# Design review: a minibinder against a carrier domain-containing protein

The site on this carrier domain-containing protein poses a problem of mixed chemistry. Its helices and loops present aliphatic and aromatic side chains alongside a serine, acidic residues and an arginine. A binder has to cover the nonpolar surface while leaving those polar groups with either a partner or access to water.

Target sequence: MTQPATEPAILADLARVFDDFQGREYSGPLGSDTRFFADLGLASIDAVVLGEALQERYGRPLPFVDLMADLGRREDRDLTLGELAAFLAAHIHHEDLPRAEA

Starting binder sequence: NLARPLSPQEVLDIIEPGRFEPPFLPLAQEVLRLAGQPRDQIDQALKRRIFREVRRMTGFSEEEVELLVEIVRERRKFFAN

A model of the two together, with the target as the first chain:
């Protein structure tokens, strides 16, 4: 049975993705309010690279082009990890998330 | 005007974070496509077009655009699990 992925589960998975990112300057906890550019200190090219990596990770095409274009129209031109998780929740299923080993 | 090649971090700093205006976003995606091609299999028509557009927008030399592609290759490694 296919179930939607939840935003908290996706947020937890995203935290694991960012745990290995070299050059990150942010040392606080990663949470729903963490901003991709302003807090994590990432460049715009990193958002494009991340989009490619997430499609590979979840095994499904994701409309990141539309997400990036929408970001370009915003005043602040940033997004939170919570917003990213909400975007992903609309497009992936629970079974797409990597299984964490206890 | 540049007397020396830019460092990897200097290249990233010139690419404006959070900018997804039409010429920047499609260009970034095409740089990513180049970075995904093995060095001996690069689409030369794509490479010429991208180098032209990046140089117009940034003033980068060909060597600096090569560095940008290599930076993107390294960044792909950190997000690939």
């Amino acid at each position: 049975m296919t179930q939607p992925a939840t935003e908290p589960a996706i947020l937890a998975d995203l935290a694991r993705v960012f745990d290995d990112f070299q050059g990150r300057e942010y040392s606080g906890p990663l949470g729903s309010d963490t901003r991709f550019f302003a807090d994590l200190g990432l460049a715009s090219i990193d958002a494009v690279v991340l989009g490619e990596a997430l499609q590979e990770r979840y095994g499904r095409p994701l409309p990141f082009v539309d997400l990036m274009a929408d970001l370009g129209r915003r005043e602040d031109r940033d997004l939170t990890l919570g917003e990213l998780a909400a975007f992903l929740a609309a497009h992936i299923h629970h079974e797409d998330l990597p299984r964490a080993e206890a | 005007n540049l007397a020396r090649p830019l460092s990897p971090q200097e290249v990233l700093d010139i690419i404006e974070p959070g900018r997804f205006e039409p010429p920047f976003l499609p260009l970034a995606q095409e740089v990513l496509r180049l970075a995904g091609q093995p060095r001996d299999q690069i689409d030369q028509a794509l490479k010429r077009r991208i180098f032209r557009e990046v140089r117009r927008m940034t003033g980068f030399s060909e060597e600096e655009v090569e560095l940008l592609v290599e930076i993107v290759r390294e960044r792909r490694k950190f997000f690939a699990n």

The binder has 81 residues and meets the target through helices 1, 2 and 4. All structures and changes in binding described here are computed, and none has been checked by experiment. Edits always refer to the binder, and each trial is compared with the parent sequence, the best design up to that point.

## 1. Pro17Tyr

Pro17, in binder helix 1, only grazes target Ser44. Against the target, the Pro17Tyr form is predicted to perform worse than the parent sequence. No reliable pose emerges. With so little direct contact, the proline may matter mainly by constraining the local backbone.

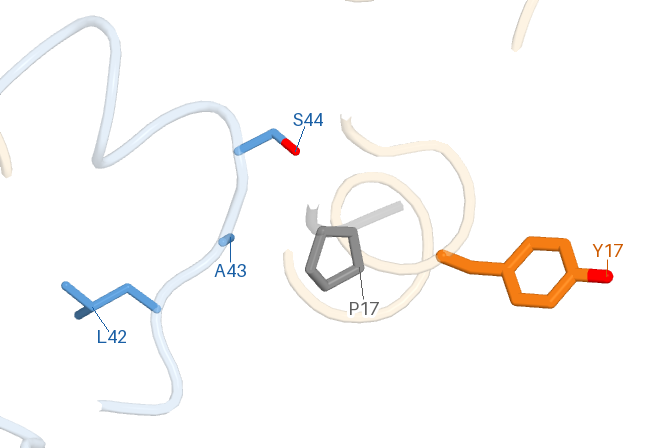
Pro17Tyr is laid onto the parent pose near target Leu42, Ala43 and Ser44, with the old side chain gray, the new one orange and target residues blue. Throughout, dashed lines are the polar contacts of just the one model drawn; the text counts only contacts that most of the models share.

## 2. Arg19Tyr/Phe79Met

Arg19 in helix 1 makes a backbone hydrogen bond to target Ser44 and lies near the like charge of target Arg77. Phe79 in helix 4 rests against target Val17, Phe18, Phe21, Val49 and Leu50. The binder bearing both edits is expected to stick less well than the parent sequence. Its placement is uncertain. Flexible methionine may replace the ring poorly, though either edit could be responsible.

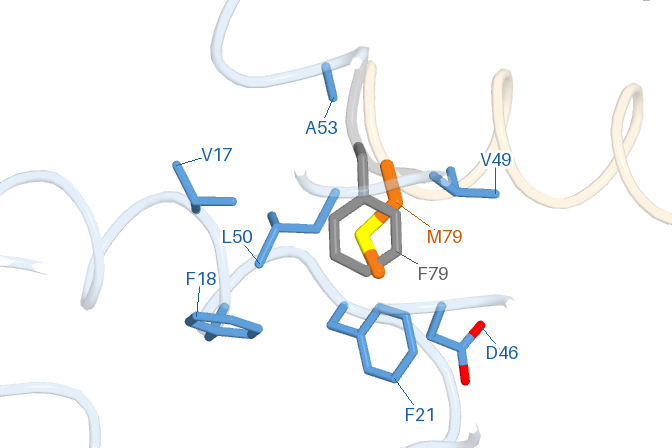
Phe79Met is shown among target Val17, Phe18, Phe21, Val49 and Leu50.

## 3. Phe24Arg/Gln29Met

In helix 2, Phe24 lies against target Ser44, while Gln29 brushes target Val48 and Val65. Predicted binding deteriorates after these edits. The model gives no dependable complex, so contacts cannot explain the loss or assign it to one edit.

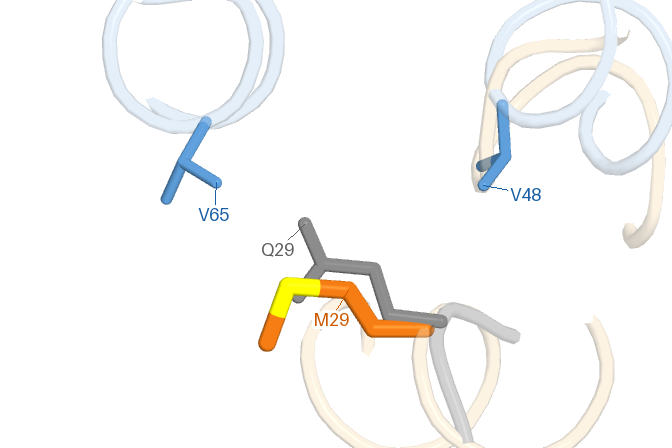
Gln29Met is laid onto the parent pose beside target Val48 and Val65.

## 4. Glu16Asn

Glu16 in helix 1 forms a backbone hydrogen bond to target Ser44. Under the Glu16Asn variant, interaction with the target is predicted to be disfavoured. The pose is unresolved, and since asparagine could make the same backbone bond, that contact does not explain the result.

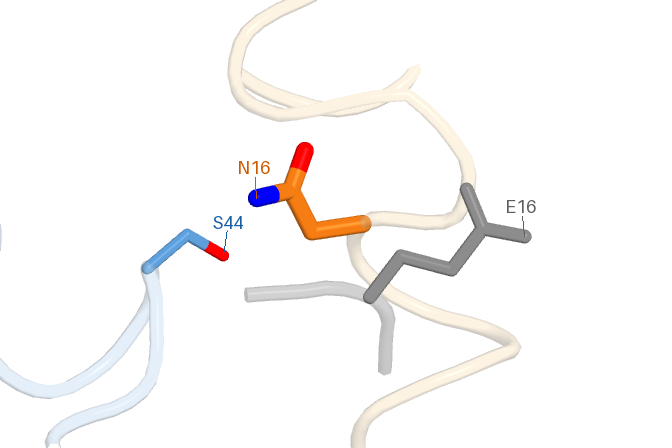
Glu16Asn is shown beside target Ser44.

## 5. Glu16Asn/Phe20Tyr/Leu25Glu

Glu16 bonds to target Ser44, and Phe20, also in helix 1, contacts target Phe37, Ser44, Ala47, Met68 and Leu71. Leu25 in helix 2 meets target Met68. This form performs worse than the parent sequence in the prediction, with no trustworthy pose. A hydroxyl and a carboxylate may be costly to bury here, but Glu16Asn is already unfavourable alone.

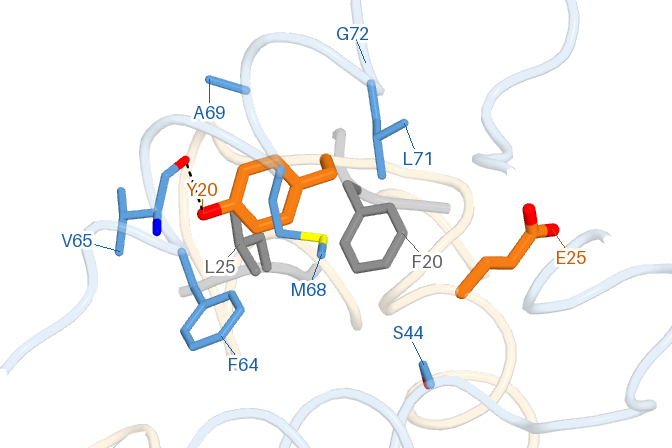
Phe20Tyr and Leu25Glu appear with target Ser44, Phe64, Val65, Met68 and Leu71.

## 6. Pro17Gly

This edit removes the Pro17 ring, which skims target Ser44. The binder bearing Pro17Gly is predicted to hold the target less well than the parent sequence. It cannot be placed with confidence. Both a large and a minimal replacement fare poorly, suggesting that proline's rigidity matters more than its size.

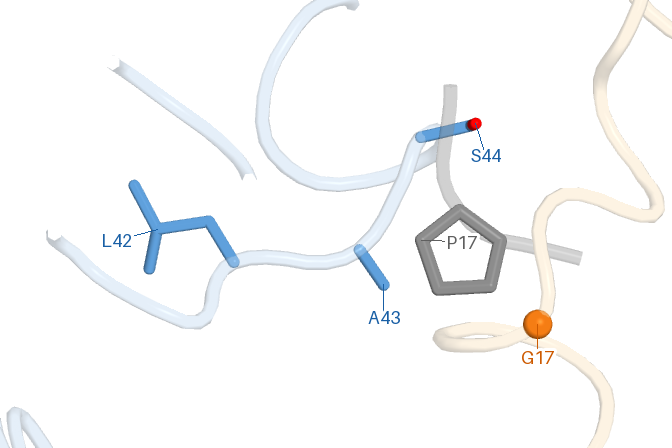
Pro17Gly is laid onto the parent pose near target Leu42, Ala43 and Ser44.

## 7. Glu16Asp/Phe20Arg/Phe24Glu

All three original residues touch target Ser44, and Phe20 also reaches the patch around target Phe37, Met68 and Leu71. Computed binding weakens after the edits, and no clear pose results. Exchanging two aromatic rings for charges probably sacrifices hydrophobic packing, although the individual effects cannot be separated.

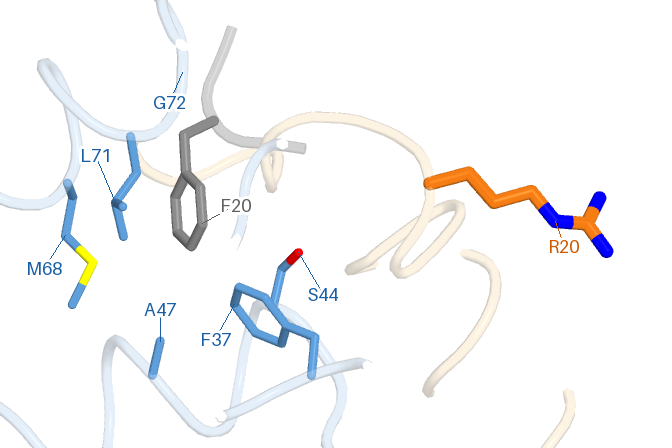
Phe20Arg is laid onto the parent pose among target Phe37, Ser44, Ala47, Met68 and Leu71.

## 8. Arg76Ala

Arg76 in helix 4 leans on target Val49. With alanine here, interaction with the target is expected to be disfavoured. The bound arrangement is uncertain. Arginine's long aliphatic stem may cover the valine in a way that a methyl group cannot.

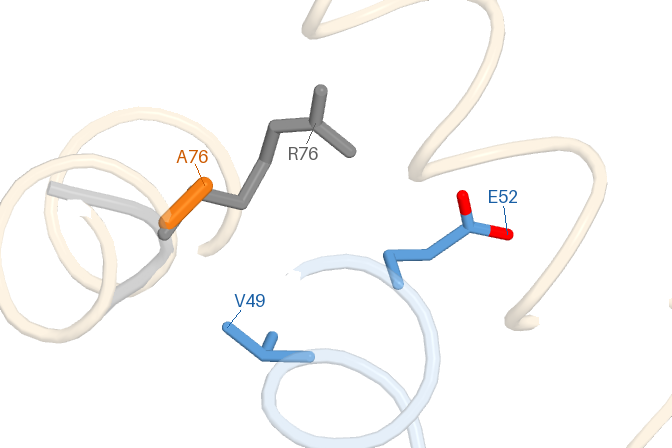
Arg76Ala is shown with target Val49 and Glu52.

## 9. Arg19Val/Leu25Tyr

Arg19 bonds through its backbone to target Ser44 and sits close to target Arg77, while Leu25 touches target Met68. Against the target, this form is predicted to perform far better than the parent sequence, and both edits carry forward.

The pose shifts. Val19 packs against target Ser44, and Tyr25 spans target Val48, Phe64, Val65 and Met68. Binder Leu12 and Ile15 gain target Ile45, binder Phe20 trades target Ala47 for Gly72, and binder Gly18 loses its backbone bond to target Ser44. Relief of charge repulsion and broader nonpolar coverage are both plausible causes, and the trial does not distinguish them.

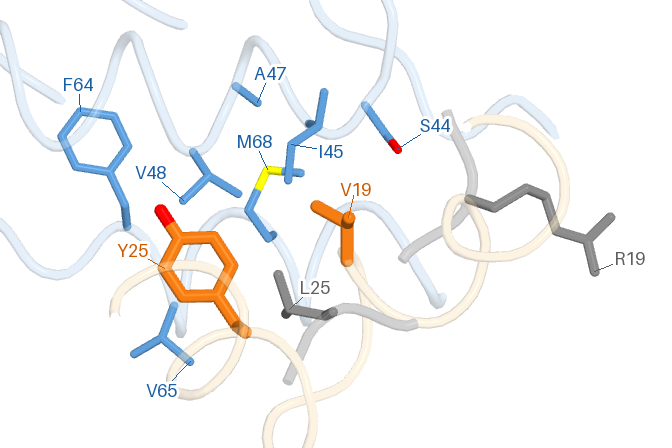
Leu25Tyr and Arg19Val appear with target Ser44, Ile45, Val48, Phe64, Val65 and Met68.

## 10. Leu32Val

Leu32 in helix 2 sits against target Val48, Val49 and Glu52. The binder bearing Leu32Val is predicted to stick better than the parent sequence, and the edit is kept.

Valine retains the same partners. Binder Arg33 gains a salt bridge to target Glu52, and binder Phe20 forms a backbone-to-backbone hydrogen bond with target Ala69, which binder Pro22 no longer touches. The shorter side chain may let helix 2 settle more comfortably.

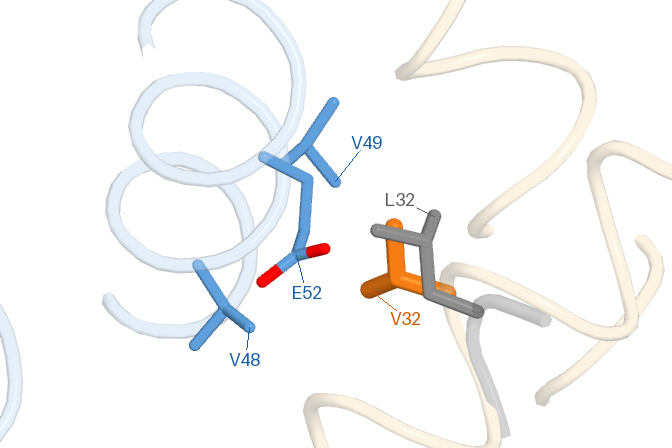
Leu32Val is shown against target Val48, Val49 and Glu52.

## 11. Ile15Leu/Arg76Trp

Ile15 in helix 1 contacts target Ile45, and Arg76 contacts target Val49. Modelled binding deteriorates after the pair of edits. Trp76 spreads over target Val49, Glu52 and Ala53, but Leu15 has no stable contact. Binder Phe20 loses its bond to target Ala69, and binder Phe78 leaves target Leu42. Those losses, or removing a positive charge near an acidic residue, may outweigh the indole's extra reach.

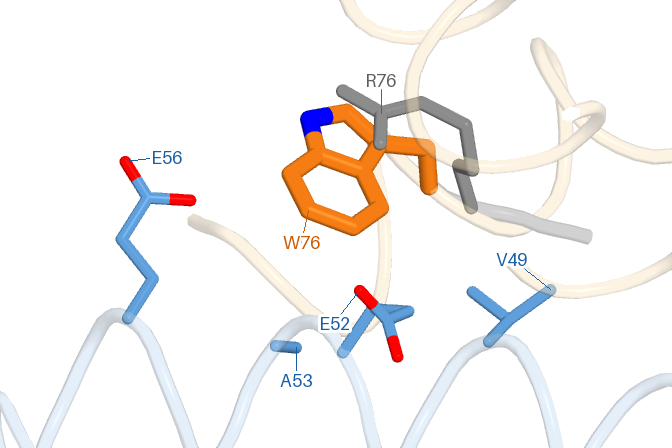
Arg76Trp is shown with target Val49, Glu52, Ala53 and Glu56.

## 12. Val19Ile/Pro26Arg/Glu64Asn

Val19 touches target Ser44, whereas Pro26 in helix 2 and Glu64 in helix 4 have no persistent target contact. Under this variant, interaction is predicted to be favoured, and all three edits join the parent sequence.

Ile19 reaches target Ile45 and Val48 as well as Ser44, Arg26 lies against target Val65, and Asn64 stays out of contact. At target Ala69, binder Pro22 regains its packing while binder Phe20 loses its backbone bond. Added packing at positions 19 and 26 is the likely benefit, but no edit is isolated.

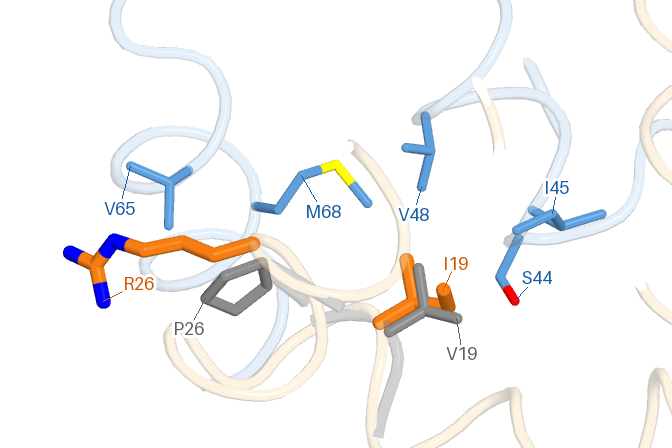
Val19Ile and Pro26Arg appear with target Ser44, Ile45, Val48, Val65 and Met68.

## 13. Glu16Trp

Glu16 now packs against target Ser44. The Glu16Trp form is predicted to perform on a par with the parent sequence and is not adopted. Trp16 adds target Phe37 and Arg77, but binder Phe20 loses Phe37, and binder Ile19 exchanges target Ile45 and Val48 for Met68. The gains and losses appear to cancel.

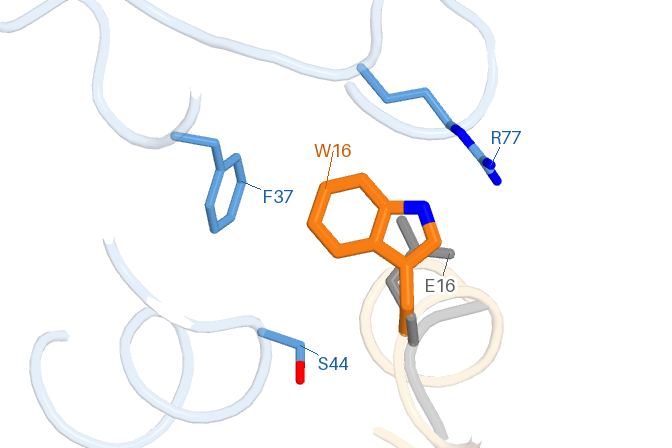
Glu16Trp is shown with target Phe37, Ser44 and Arg77.

## 14. Ile15Tyr

Ile15 rests on target Ile45. The binder bearing Ile15Tyr is expected to stick less well than the parent sequence. Tyrosine keeps that contact, yet binder Ile19 loses target Ile45, and binder Phe20 loses target Phe37 and Ser44. The bulky ring may disturb the seating of helix 1.

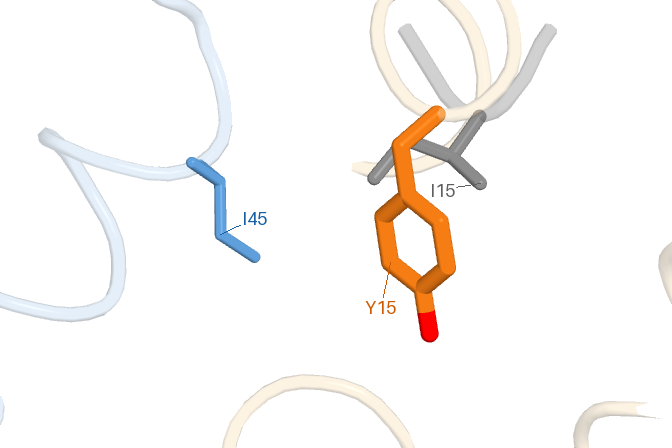
Ile15Tyr is shown beside target Ile45.

## 15. Ile19Asn

Ile19 covers target Ser44, Ile45 and Val48. Predicted binding declines after Ile19Asn. Asparagine makes only glancing contact with target Arg77, and binder Leu12 and Ile15 both leave target Ile45. This single edit supports the inference that an aliphatic side chain at position 19 holds a small hydrophobic cluster together.

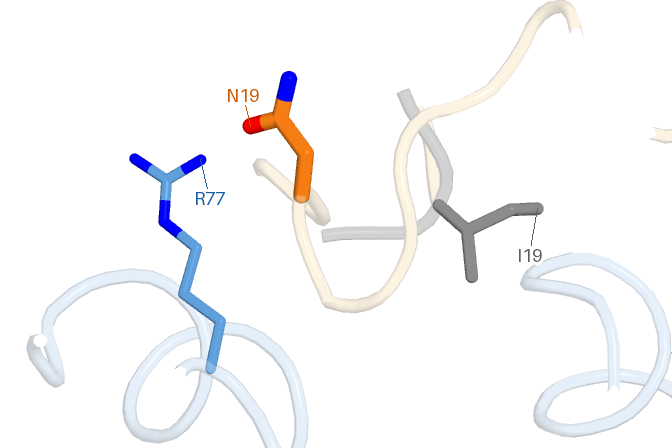
Ile19Asn is shown near target Arg77, with the parent binder laid onto the variant's pose.

## 16. Phe20Gln/Val32Arg

Phe20 contacts target Phe37, Ser44, Met68, Leu71, Gly72 and Arg77, and Val32 contacts target Val48, Val49 and Glu52. Under this variant, the computed interaction is disfavoured. Gln20 retains only target Gly72. Arg32 keeps target Glu52 and forms a salt bridge with target Glu56, but it leaves both valines, and binder Arg33 loses its own bridge. The new ion pair probably cannot repay the lost nonpolar packing.

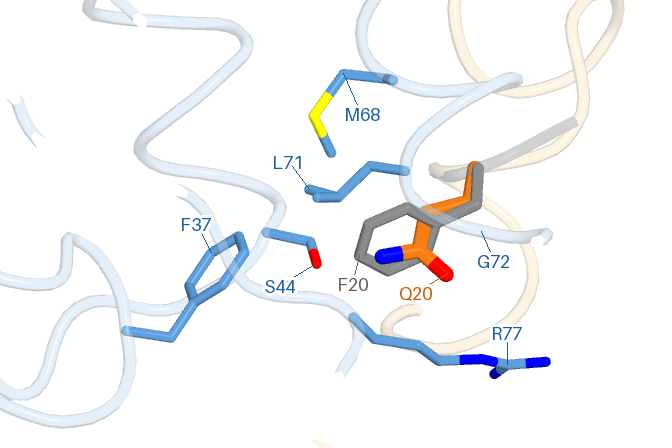
Phe20Gln is shown among target Phe37, Ser44, Met68, Leu71, Gly72 and Arg77.

## 17. Tyr25Phe/Val72Tyr/Phe78His

Tyr25 lies across target Val48, Phe64, Val65 and Met68. In helix 4, Val72 touches target Ile45, and Phe78 touches target Phe21 and Leu42. This form is predicted to perform worse than the parent sequence. Phe25 keeps the same partners, Tyr72 adds target Val49, and His78 loses target Leu42. Crowding or added polarity along helix 4 may be the cause, though the missing hydroxyl at position 25 could also matter.

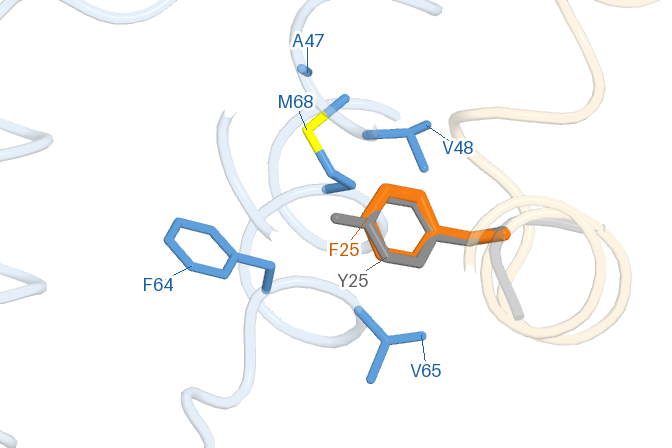
Tyr25Phe is shown with target Ala47, Val48, Phe64, Val65 and Met68.

## 18. Tyr25Ile/Phe79Tyr

Tyr25 spans target Val48, Phe64, Val65 and Met68, while Phe79 nestles among target Phe18, Phe21, Asp46, Val49 and Leu50. The binder bearing both edits is modelled as sticking less well than the parent sequence. Ile25 gives up target Val48 and Phe64 for Ala69, and Tyr79 gives up target Phe18 and Asp46 for Ala53. Binder Gln29 also loses its hydrogen bond to target Glu52. Isoleucine may lack the ring's reach, and the new hydroxyl may suit its pocket poorly.

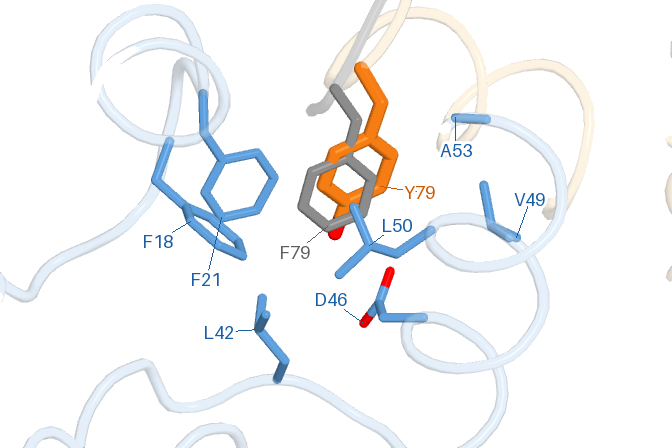
Phe79Tyr is shown among target Phe18, Phe21, Asp46, Val49, Leu50 and Ala53.

## 19. Leu12Trp/Arg33Asn/Arg76Tyr

Leu12 in helix 1 touches target Ile45, Arg33 forms a salt bridge with target Glu52, and Arg76 covers target Val49. Predicted binding deteriorates sharply after these edits. Trp12 adds target Ala43 and Tyr76 keeps Val49, but Asn33 offers Glu52 only a hydrogen bond. Binder Ile19 loses target Ile45, and binder Phe20 loses target Phe37 and Ser44. Disturbed helix 1 packing and the removal of two positive charges may compound each other.

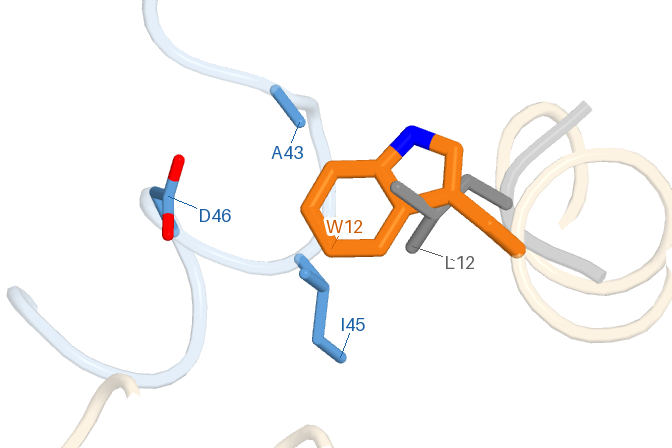
Leu12Trp is shown with target Ala43, Ile45 and Asp46.

## The preferred design and what the target wants

The best design of the series comes from trial 12 and is predicted to bind far better than the start, with a confidently modelled interface. Relative to the start, it carries Arg19Ile/Leu25Tyr/Pro26Arg/Leu32Val/Glu64Asn.

Final binder sequence: NLARPLSPQEVLDIIEPGIFEPPFYRLAQEVVRLAGQPRDQIDQALKRRIFREVRRMTGFSEENVELLVEIVRERRKFFAN

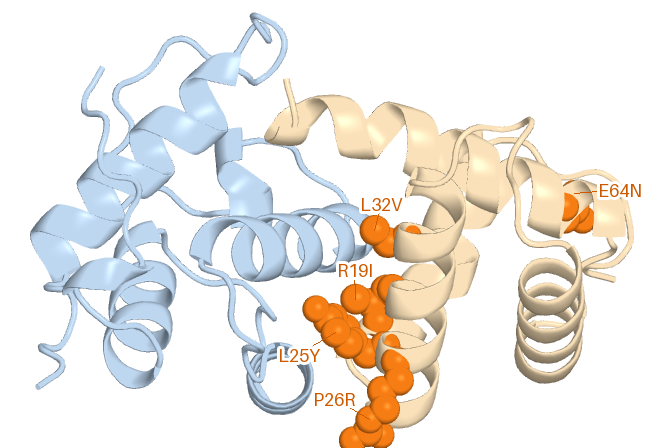
The whole final complex shows the target in pale blue and the binder in pale orange, with side chains that differ from the start as orange spheres.

The predictions favour moderately sized aliphatic side chains over target Ile45, Val48 and Val49, supplied by binder Leu12, Ile15, Ile19, Val32 and Val72. Around these they favour aromatic rings: binder Phe20 by target Phe37 and Met68, binder Tyr25 across target Phe64 and Val65, and binder Phe78 and Phe79 around target Phe21. They also support keeping binder Pro17, along with binder Arg33 and Arg75 opposite target Glu52 and Asp46, and binder Arg76 over target Val49. Many of these preferences rest on combined edits, and the one for Arg75 rests on its modelled contacts alone.

The same predictions argue against polar or charged side chains at binder positions 19, 20 and 32, and against bulky rings at 12 and 15. They favour a larger side chain only where its neighbours can keep their packing, particularly Ile19 and Phe20 on binder helix 1.